# Shaping a minibinder for a cell wall ligase

An arginine on a strand, with a phenylalanine for a neighbor, marks one edge of this binding site, which also takes in a helix and the N-terminal loop. The target is UDP-N-acetylmuramoyl-tripeptide--D-alanyl-D-alanine ligase from Candidatus Venteria ishoeyi, or possibly one domain of it. Every structure and binding effect here is a computed prediction, and nothing has been measured.

The target sequence: MAGRLQAQAGLRNSRIFDDSYNANPGSLKAGLNVLANCPTPRRLVLGDMLELGEQAQELHAQVGQLAKQAGIERVLTLGELSLAATENFGSNAQHFSDKTALIAHLQQTLPENCQVLIKGSRGSAMEQVVRQLKIEPENG

The starting binder, 70 residues long: MKNYTFEELLEESKKLVEELEKMGAMTEDELFNARNFIIYAAGLNSEEFAREIYDYLKKALEKAKEAEKQ

The two are predicted to dock like this:
């Protein structure tokens, strides 16, 4: 229970919430509620949620809208389905088609003390983004 | 063990976090995570997840009370 939702230490004193294993509309809304209650600045990093069936496009678009309504300052997306979230979020959203480019962008631009929620289904491998942003423990 | 409703599980979990904080039994990061678990459970609207959080916090409080006796 605790391991995946626990904030992890990341670059520039960030807190990284790794919720990248099994994404669905309910868990995504719950995760956004957590992020919305965190201090600013805040970022949503969204990969494709692959098990949503016929409603996938609409559900990804709703995520963008919910993130905007929650007051999240910036959304970054990766994958064809998540583009709809970028479009519905608007001006402070950025879409990537390449995970390496997304990672490099985050590493270059993440502000000090940022709260970052990383979401996607297991098939989107967004845990790779988590690994590249977090700080390894000194004893490991 | 009391058979709490979903709403009661969330409310009792908030009380447990406050007690753990007053006892100094959790670090600030642990308290931050615990409060986030409660928010997540509420948004998920899952009694099962809320019960897992409640049980976790209750065990943490019991452990903290045992440590005070030693």
């Amino acid at each position: 229970m605790a391991g995946r939702l626990q904030a992890q230490a990341g670059l520039r004193n960030s807190r990284i919430f790794d919720d990248s294993y099994n994404a669905n509309p309910g868990s995504l809304k719950a995760g956004l509620n957590v992020l919305a209650n965190c201090p600013t600045p805040r970022r949503l990093v969204l990969g494709d949620m692959l098990e949503l069936g016929e409603q996938a496009q609409e559900l990804h678009a709703q995520v963008g809208q919910l993130a905007k309504q929650a007051g999240i300052e910036r959304v970054l997306t990766l994958g064809e389905l998540s583009l709809a979230a970028t479009e519905n979020f608007g001006s402070n959203a950025q879409h990537f088609s390449d995970k390496t480019a997304l990672i490099a962008h985050l590493q270059q631009t993440l502000p000090e003390n940022c709260q970052v929620l990383i979401k996607g289904s297991r098939g989107s491998a967004m845990e790779q983004v988590v690994r590249q942003l977090k700080i390894e423990p000194e004893n490991g | 063990m009391k058979n709490y409703t979903f709403e009661e599980l969330l409310e009792e979990s908030k009380k447990l976090v406050e007690e753990l904080e007053k006892m100094g039994a959790m670090t600030e990061d642990e308290l931050f995570n615990a409060r986030n678990f409660i928010i997540y459970a509420a948004g998920l609207n899952s009694e099962e997840f809320a019960r897992e959080i409640y049980d976790y916090l209750k065990k943490a409080l019991e452990k903290a009370k045992e440590a005070e006796k030693q």

The binder lays its second helix across the site, with Asp29 forming a salt bridge to the target's Arg15, while its third helix meets the N-terminal loop. All swaps are in the binder, and each design is built on and compared with the current lead, the best so far.

## The binder's central helix

What happens when phenylalanine 37 goes to asparagine and glycine 43 to serine? Phe37 rests against the target's Met1, Leu5 and Gln6, while Gly43 only grazes its Ala30 and Asn33. Predicted affinity is higher, and this design becomes the current lead. The new Asn37 hydrogen-bonds to the backbone of target Arg4 and Leu5, and Ser43 to target Asn33. Loops often leave backbone groups free for an amide to pair with, though either swap could account for the gain.

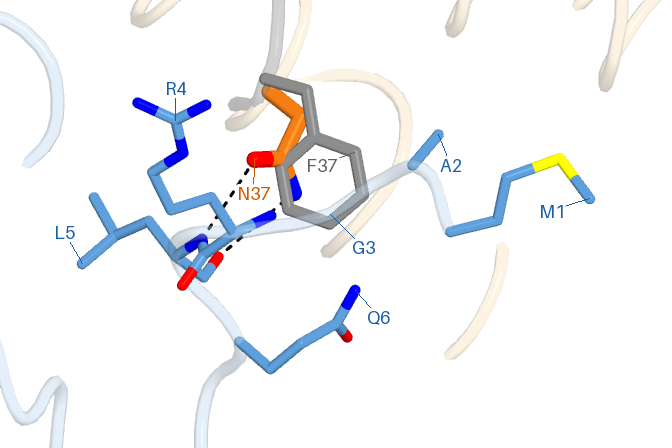
Phenylalanine 37 to asparagine beside target Met1 through Gln6, with the old side chain gray, the new one orange and target residues blue. Throughout, dashed lines are the polar contacts of just the one model drawn; the text goes by what most predictions agree on, which may be fewer bonds.

Next, what of asparagine 37 to serine, tyrosine 40 to histidine and leucine 44 to phenylalanine? Asn37 holds the loop backbone, Tyr40 spans the target's Arg4, Leu5, Ala30, Gly31 and Val34, and Leu44 meets its Ser27 and Ala30. By the model, this design is far less likely to bind. It cannot be placed reliably, so the cause is uncertain, but serine has less reach and histidine offers less nonpolar surface.

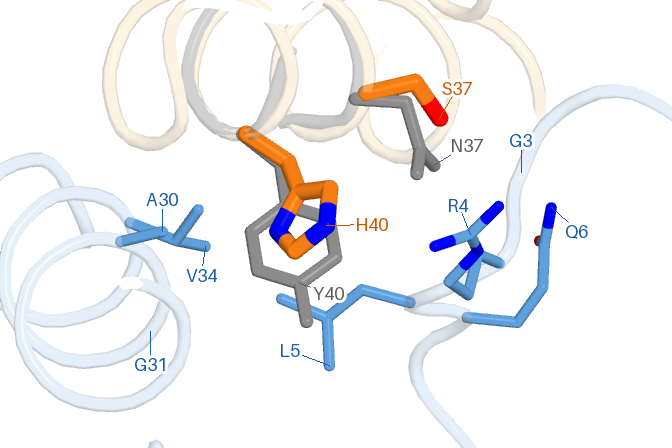
Tyrosine 40 to histidine and asparagine 37 to serine, overlaid on the earlier pose near target Arg4, Leu5, Ala30 and Val34.

How does the site take phenylalanine 32 to tyrosine with isoleucine 39 to valine? Phe32 nestles among the target's Ala7, Arg15, Phe17 and Cys38, and Ile39 lies along its Asn33, Val34 and Asn37. The pair is predicted to destabilize the complex. Tyr32 gains a hydrogen bond to target Gln115 but leaves Cys38, and the binder's Asn33 loses its bond to target Gln6. Val39 keeps the same partners. The hydroxyl may shift the ring, or the smaller valine may fit more loosely.

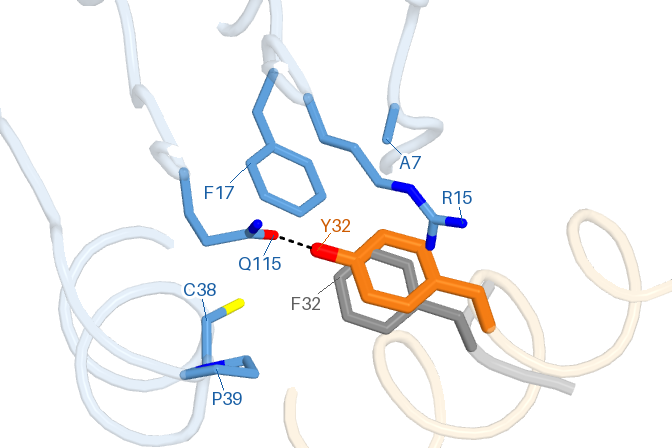
Phenylalanine 32 to tyrosine among target Ala7, Arg15, Phe17, Cys38 and Gln115.

Suppose asparagine 36 goes to alanine and asparagine 37 back to phenylalanine? Asn36 touches the target's Phe17 and Val34, while Asn37 bonds to the loop backbone. Predicted affinity is much lower. Ala36 no longer reaches Val34, and Phe37 finds no lasting partner. A phenyl ring cannot replace the amide's hydrogen bonds, which probably contributes to the drop.

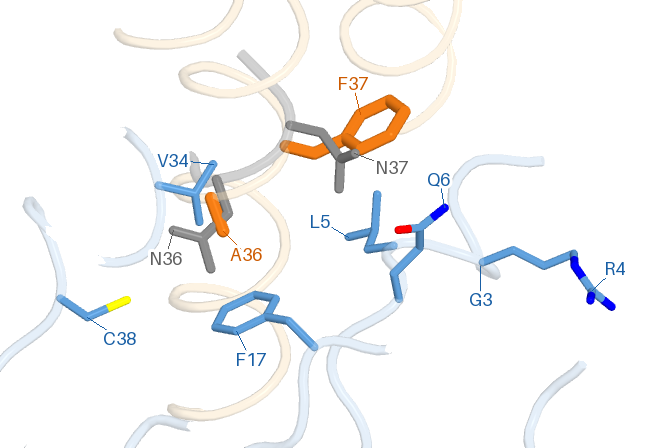
Asparagine 37 to phenylalanine and asparagine 36 to alanine near target Arg4, Leu5, Phe17 and Val34.

## The loop edge, the binder's ends and the strand pocket

What follows from glutamate 21 to lysine, phenylalanine 49 to tyrosine and alanine 60 to serine? Only Phe49 touches the target, at Gly3 and Arg4. Predicted affinity is about the same, so the current lead stays. Tyr49 adds a hydrogen bond to the Arg4 backbone, with no net benefit in this combination.

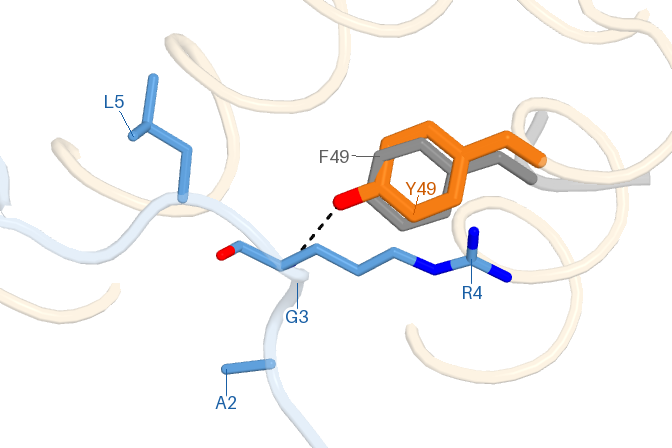
Phenylalanine 49 to tyrosine beside target Ala2, Gly3, Arg4 and Leu5.

What about methionine 1 to serine and glutamate 68 to alanine, at opposite ends of the binder? Neither old residue has a stable contact with the target. The swaps are predicted to stabilize the complex, and both are carried forward. The new residues also stay clear of the target, so contacts do not explain the gain.

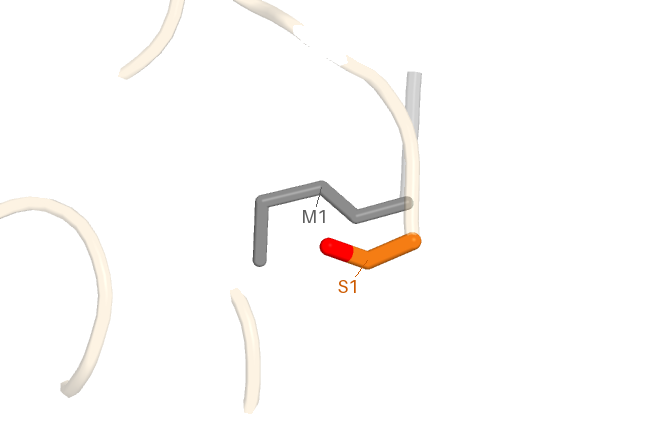
Methionine 1 to serine, with no target residue near enough to show.

Back on the central helix, how do phenylalanine 32 to tryptophan and asparagine 33 to valine fare? Phe32 fills the pocket by the target's Phe17, and the binder's Asn33 hydrogen-bonds to target Gln6 and the Ala7 backbone. The model makes binding far less likely and settles on no convincing arrangement. Valine's side chain cannot make those bonds, and tryptophan may crowd the pocket.

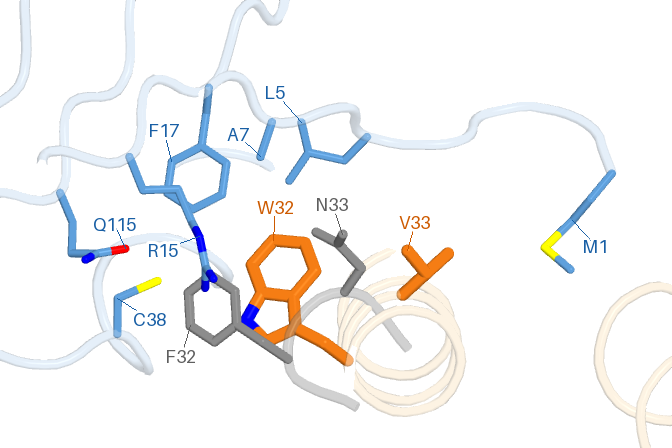
Phenylalanine 32 to tryptophan and asparagine 33 to valine near target Ala7, Arg15, Phe17 and Cys38.

What if phenylalanine 49 to tyrosine comes with alanine 42 to glycine and glutamate 52 to lysine? Phe49 lies against the target's Gly3 and Arg4, Glu52 forms a salt bridge with that arginine, and Ala42 has no regular partner. Predicted affinity is higher, making this the current lead. Tyr49 again bonds to the Arg4 backbone, and the binder's Asn37 now reaches target Ala2. The salt bridge is gone, as is Tyr40's contact with Arg4. Perhaps the loop settles differently, but tyrosine brought no net gain earlier, and no single swap can claim this one.

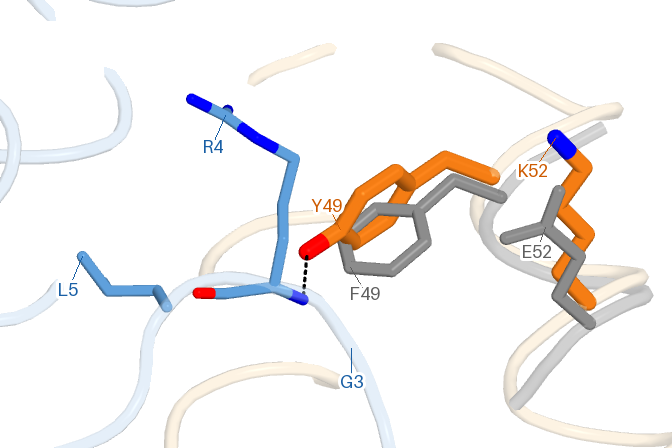
Phenylalanine 49 to tyrosine and glutamate 52 to lysine beside target Gly3, Arg4 and Leu5.

## The binder's outer surface and the core contacts

Do lysine 2 to serine and glutamate 47 to lysine make a difference? Neither old residue engages the target. The predicted stability of the complex is essentially unchanged, and the swaps are left behind. Both positions remain out of contact, although the binder's Ile53 now leans on target Ala2.

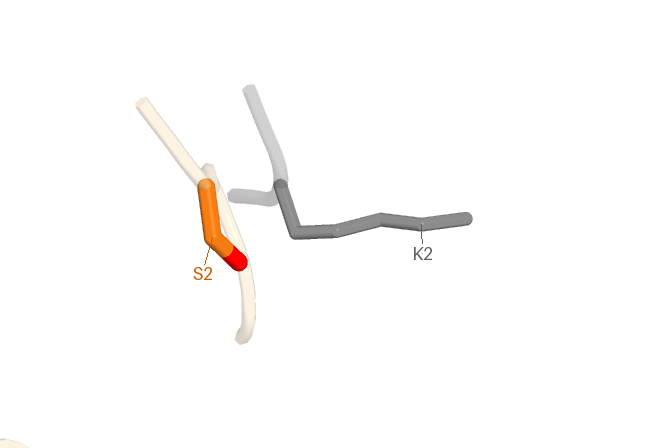
Lysine 2 to serine, with no target residue within drawing range.

And glutamate 11 to serine, glutamate 47 to lysine and isoleucine 53 to valine? Of these, only Ile53 reaches the target, brushing Ala2 and Gly3. By the model, binding is about as likely as before, and the current lead holds. Val53 just skims Gly3, suggesting that little depends on this marginal contact.

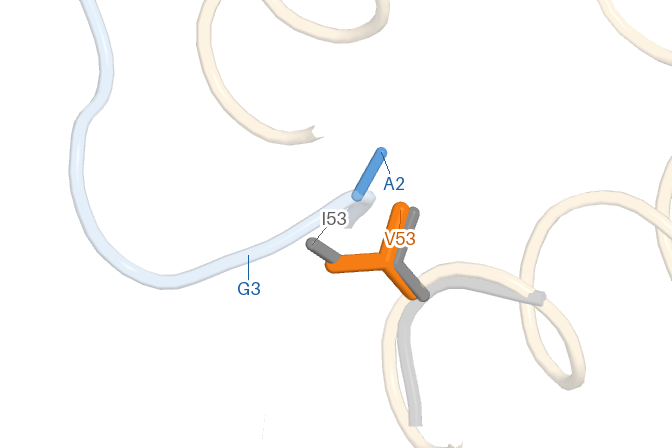
Isoleucine 53 to valine near target Ala2 and Gly3.

Does glutamate 47 to lysine behave differently alongside lysine 58 to methionine? Both old residues sit outside the interface. Predicted affinity stays level, so neither swap is kept. The replacements find no target partner either, which likely explains why the altered charges matter so little.

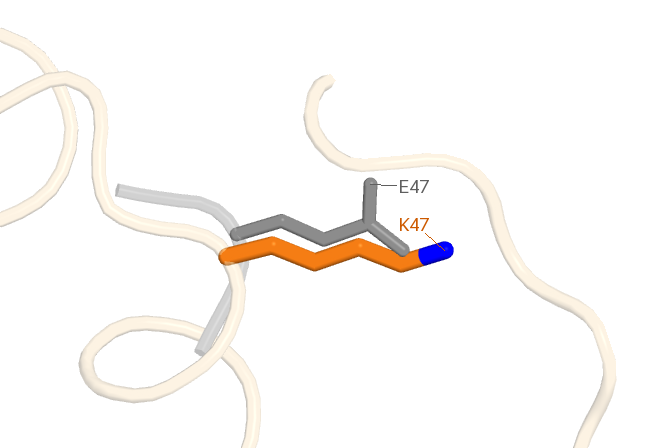
Glutamate 47 to lysine, with no target residue close enough to appear.

What comes of phenylalanine 32 to tryptophan with isoleucine 39 to leucine? Phe32 occupies the strand pocket, and Ile39 meets the target's Asn33, Val34 and Asn37. This design is predicted to destabilize the complex. Both replacements touch the same residues as before, so the contacts offer no explanation, though a subtler mismatch in shape is possible. The loss is milder than when Trp32 came with Val33, hinting that the binder's Asn33 matters.

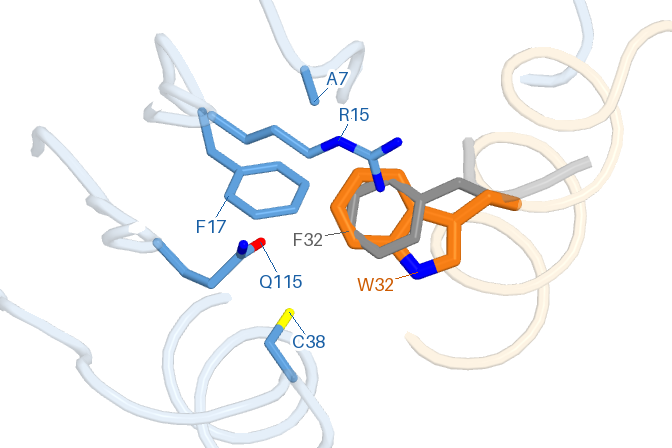
Phenylalanine 32 to tryptophan among target Ala7, Arg15, Phe17, Cys38 and Gln115.

On the third helix, what do glutamate 48 to aspartate, isoleucine 53 to valine and lysine 59 to glutamate do? Ile53 lightly touches the target's Ala2 and Gly3, and the other two have no lasting contacts. Predicted affinity hardly moves, and the current lead remains. Val53 again only brushes Gly3, and the new acidic residues stay off the interface.

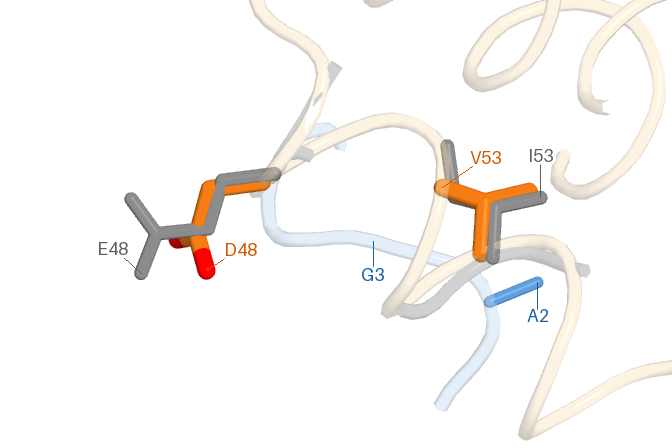
Isoleucine 53 to valine and glutamate 48 to aspartate, with target Ala2 and Gly3.

## The strand pocket, target helix and N-terminus

Where do phenylalanine 32 to asparagine and tyrosine 56 to isoleucine take the design? Phe32 sits by the target's Arg15 and Phe17, while Tyr56 covers its Met1 and Ala2. The model finds binding much less likely and gives no dependable structure for the complex. Losing a broad aromatic surface at two separate patches is a plausible cause.

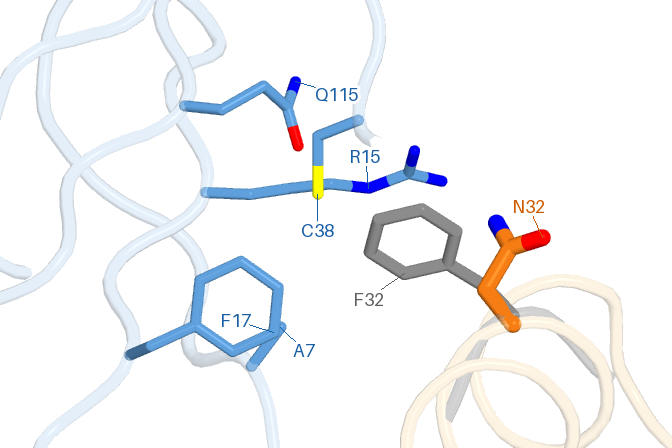
Phenylalanine 32 to asparagine, overlaid on the earlier pose among target Ala7, Arg15, Phe17 and Cys38.

How about serine 43 to methionine, leucine 44 to threonine and tyrosine 56 to methionine? Ser43 touches target Ala30 and bonds to target Asn33, Leu44 lies on Ser27 and Ala30, and Tyr56 covers the target's N-terminus. Predicted affinity falls sharply, and the binder's placement becomes uncertain. Methionine lacks serine's hydroxyl and may be too long so near the target helix, but the other swaps could be equally responsible.

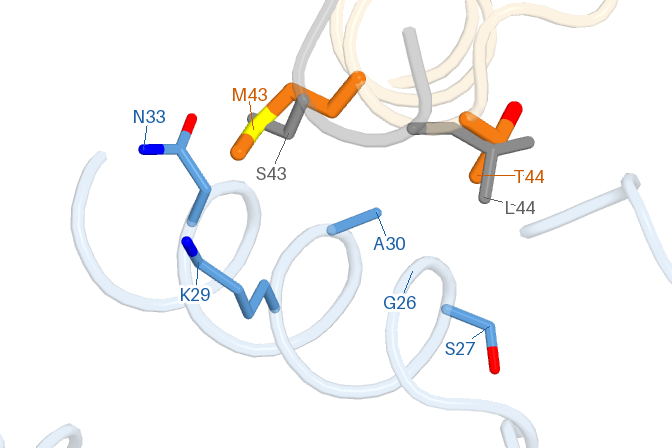
Serine 43 to methionine and leucine 44 to threonine beside target Ser27, Ala30 and Asn33.

What is the effect of phenylalanine 32 to leucine with leucine 57 to asparagine? Phe32 contacts the target's Ala7, Arg15, Phe17 and Cys38, whereas Leu57 only grazes its Ala2. The swaps are predicted to destabilize the complex severely. Leu32 retains only Arg15, and Asn57 loses touch with the target. The binder's Asn36 also slips off Phe17, and its Asn37 no longer nestles against Ala2 and Leu5. Leucine probably underfills the pocket, and a polar residue at 57 might also unsettle the binder's fold.

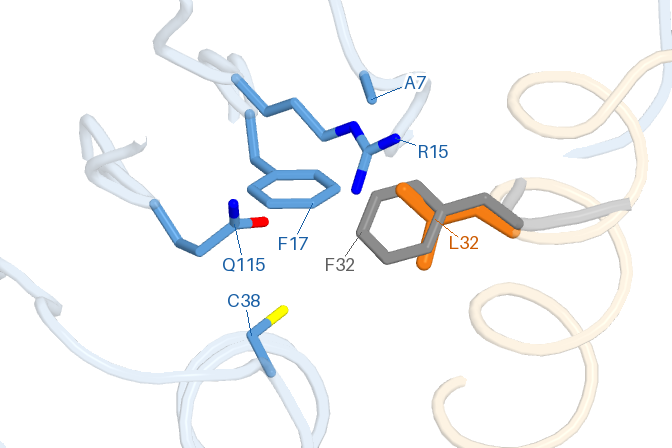
Phenylalanine 32 to leucine among target Ala7, Arg15, Phe17 and Cys38.

What happens with asparagine 33 to leucine, isoleucine 39 to tyrosine and tyrosine 56 to leucine? The binder's Asn33 bonds to target Gln6 and Ala7, Ile39 lies on the target helix around Val34, and Tyr56 meets target Met1 and Ala2. Predicted affinity is far lower, with no trustworthy binding geometry. Leucine cannot supply the amide's hydrogen bonds, and tyrosine may be too bulky at 39.

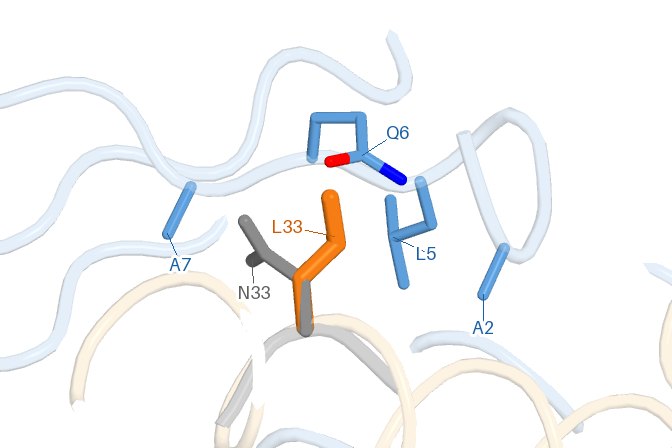
Asparagine 33 to leucine, overlaid on the earlier pose near target Leu5, Gln6 and Ala7.

How does the model respond to phenylalanine 32 to aspartate and asparagine 33 to serine? The old pair joins the target's strand pocket to its loop at Gln6 and Ala7. This design is far less likely to bind, by the model, and has no well-defined position. Aspartate might in principle pair with Arg15, but it would put a charge among largely nonpolar neighbors, and serine may be too short to replace asparagine.

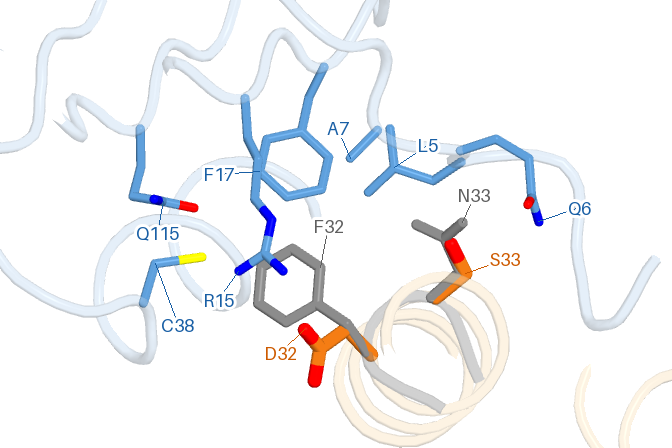
Asparagine 33 to serine and phenylalanine 32 to aspartate, overlaid on the earlier pose near target Gln6, Ala7, Arg15 and Phe17.

## What this target wants

The best design is the one that introduced Gly42, Tyr49 and Lys52, on top of Ser1, Asn37, Ser43 and Ala68. Its interface is modelled with confidence, and its predicted affinity is far higher than the starting binder's.

Its sequence: SKNYTFEELLEESKKLVEELEKMGAMTEDELFNARNNIIYAGSLNSEEYARKIYDYLKKALEKAKEAAKQ

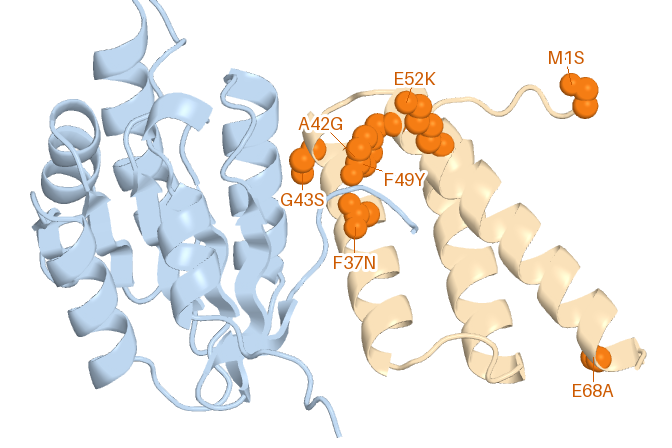
The whole final complex, with the target pale blue, the binder pale orange and side chains that differ from the start as orange spheres.

The predictions favor phenylalanine at binder position 32, in the pocket formed by the target's Ala7, Arg15, Phe17 and Cys38, with Asp29 paired to Arg15 nearby. Every design that replaced this phenylalanine fared worse, though each carried another swap too.

Along the target's loop, they favor asparagines at binder positions 33 and 37 for backbone hydrogen bonds, with Tyr49 and Tyr56 as aromatic cover. Against the target's helix, the favored binder has Asn36, the nonpolar surfaces of Ile39, Tyr40 and Leu44, and a small hydrogen-bonding serine at 43.

The predictions argue against trading those asparagines for nonpolar or shorter residues, or reshaping several core contacts at once. Outlying binder positions such as 47, 48, 58 and 59 appear tolerant, and the salt bridge to the target's Arg4 appears dispensable.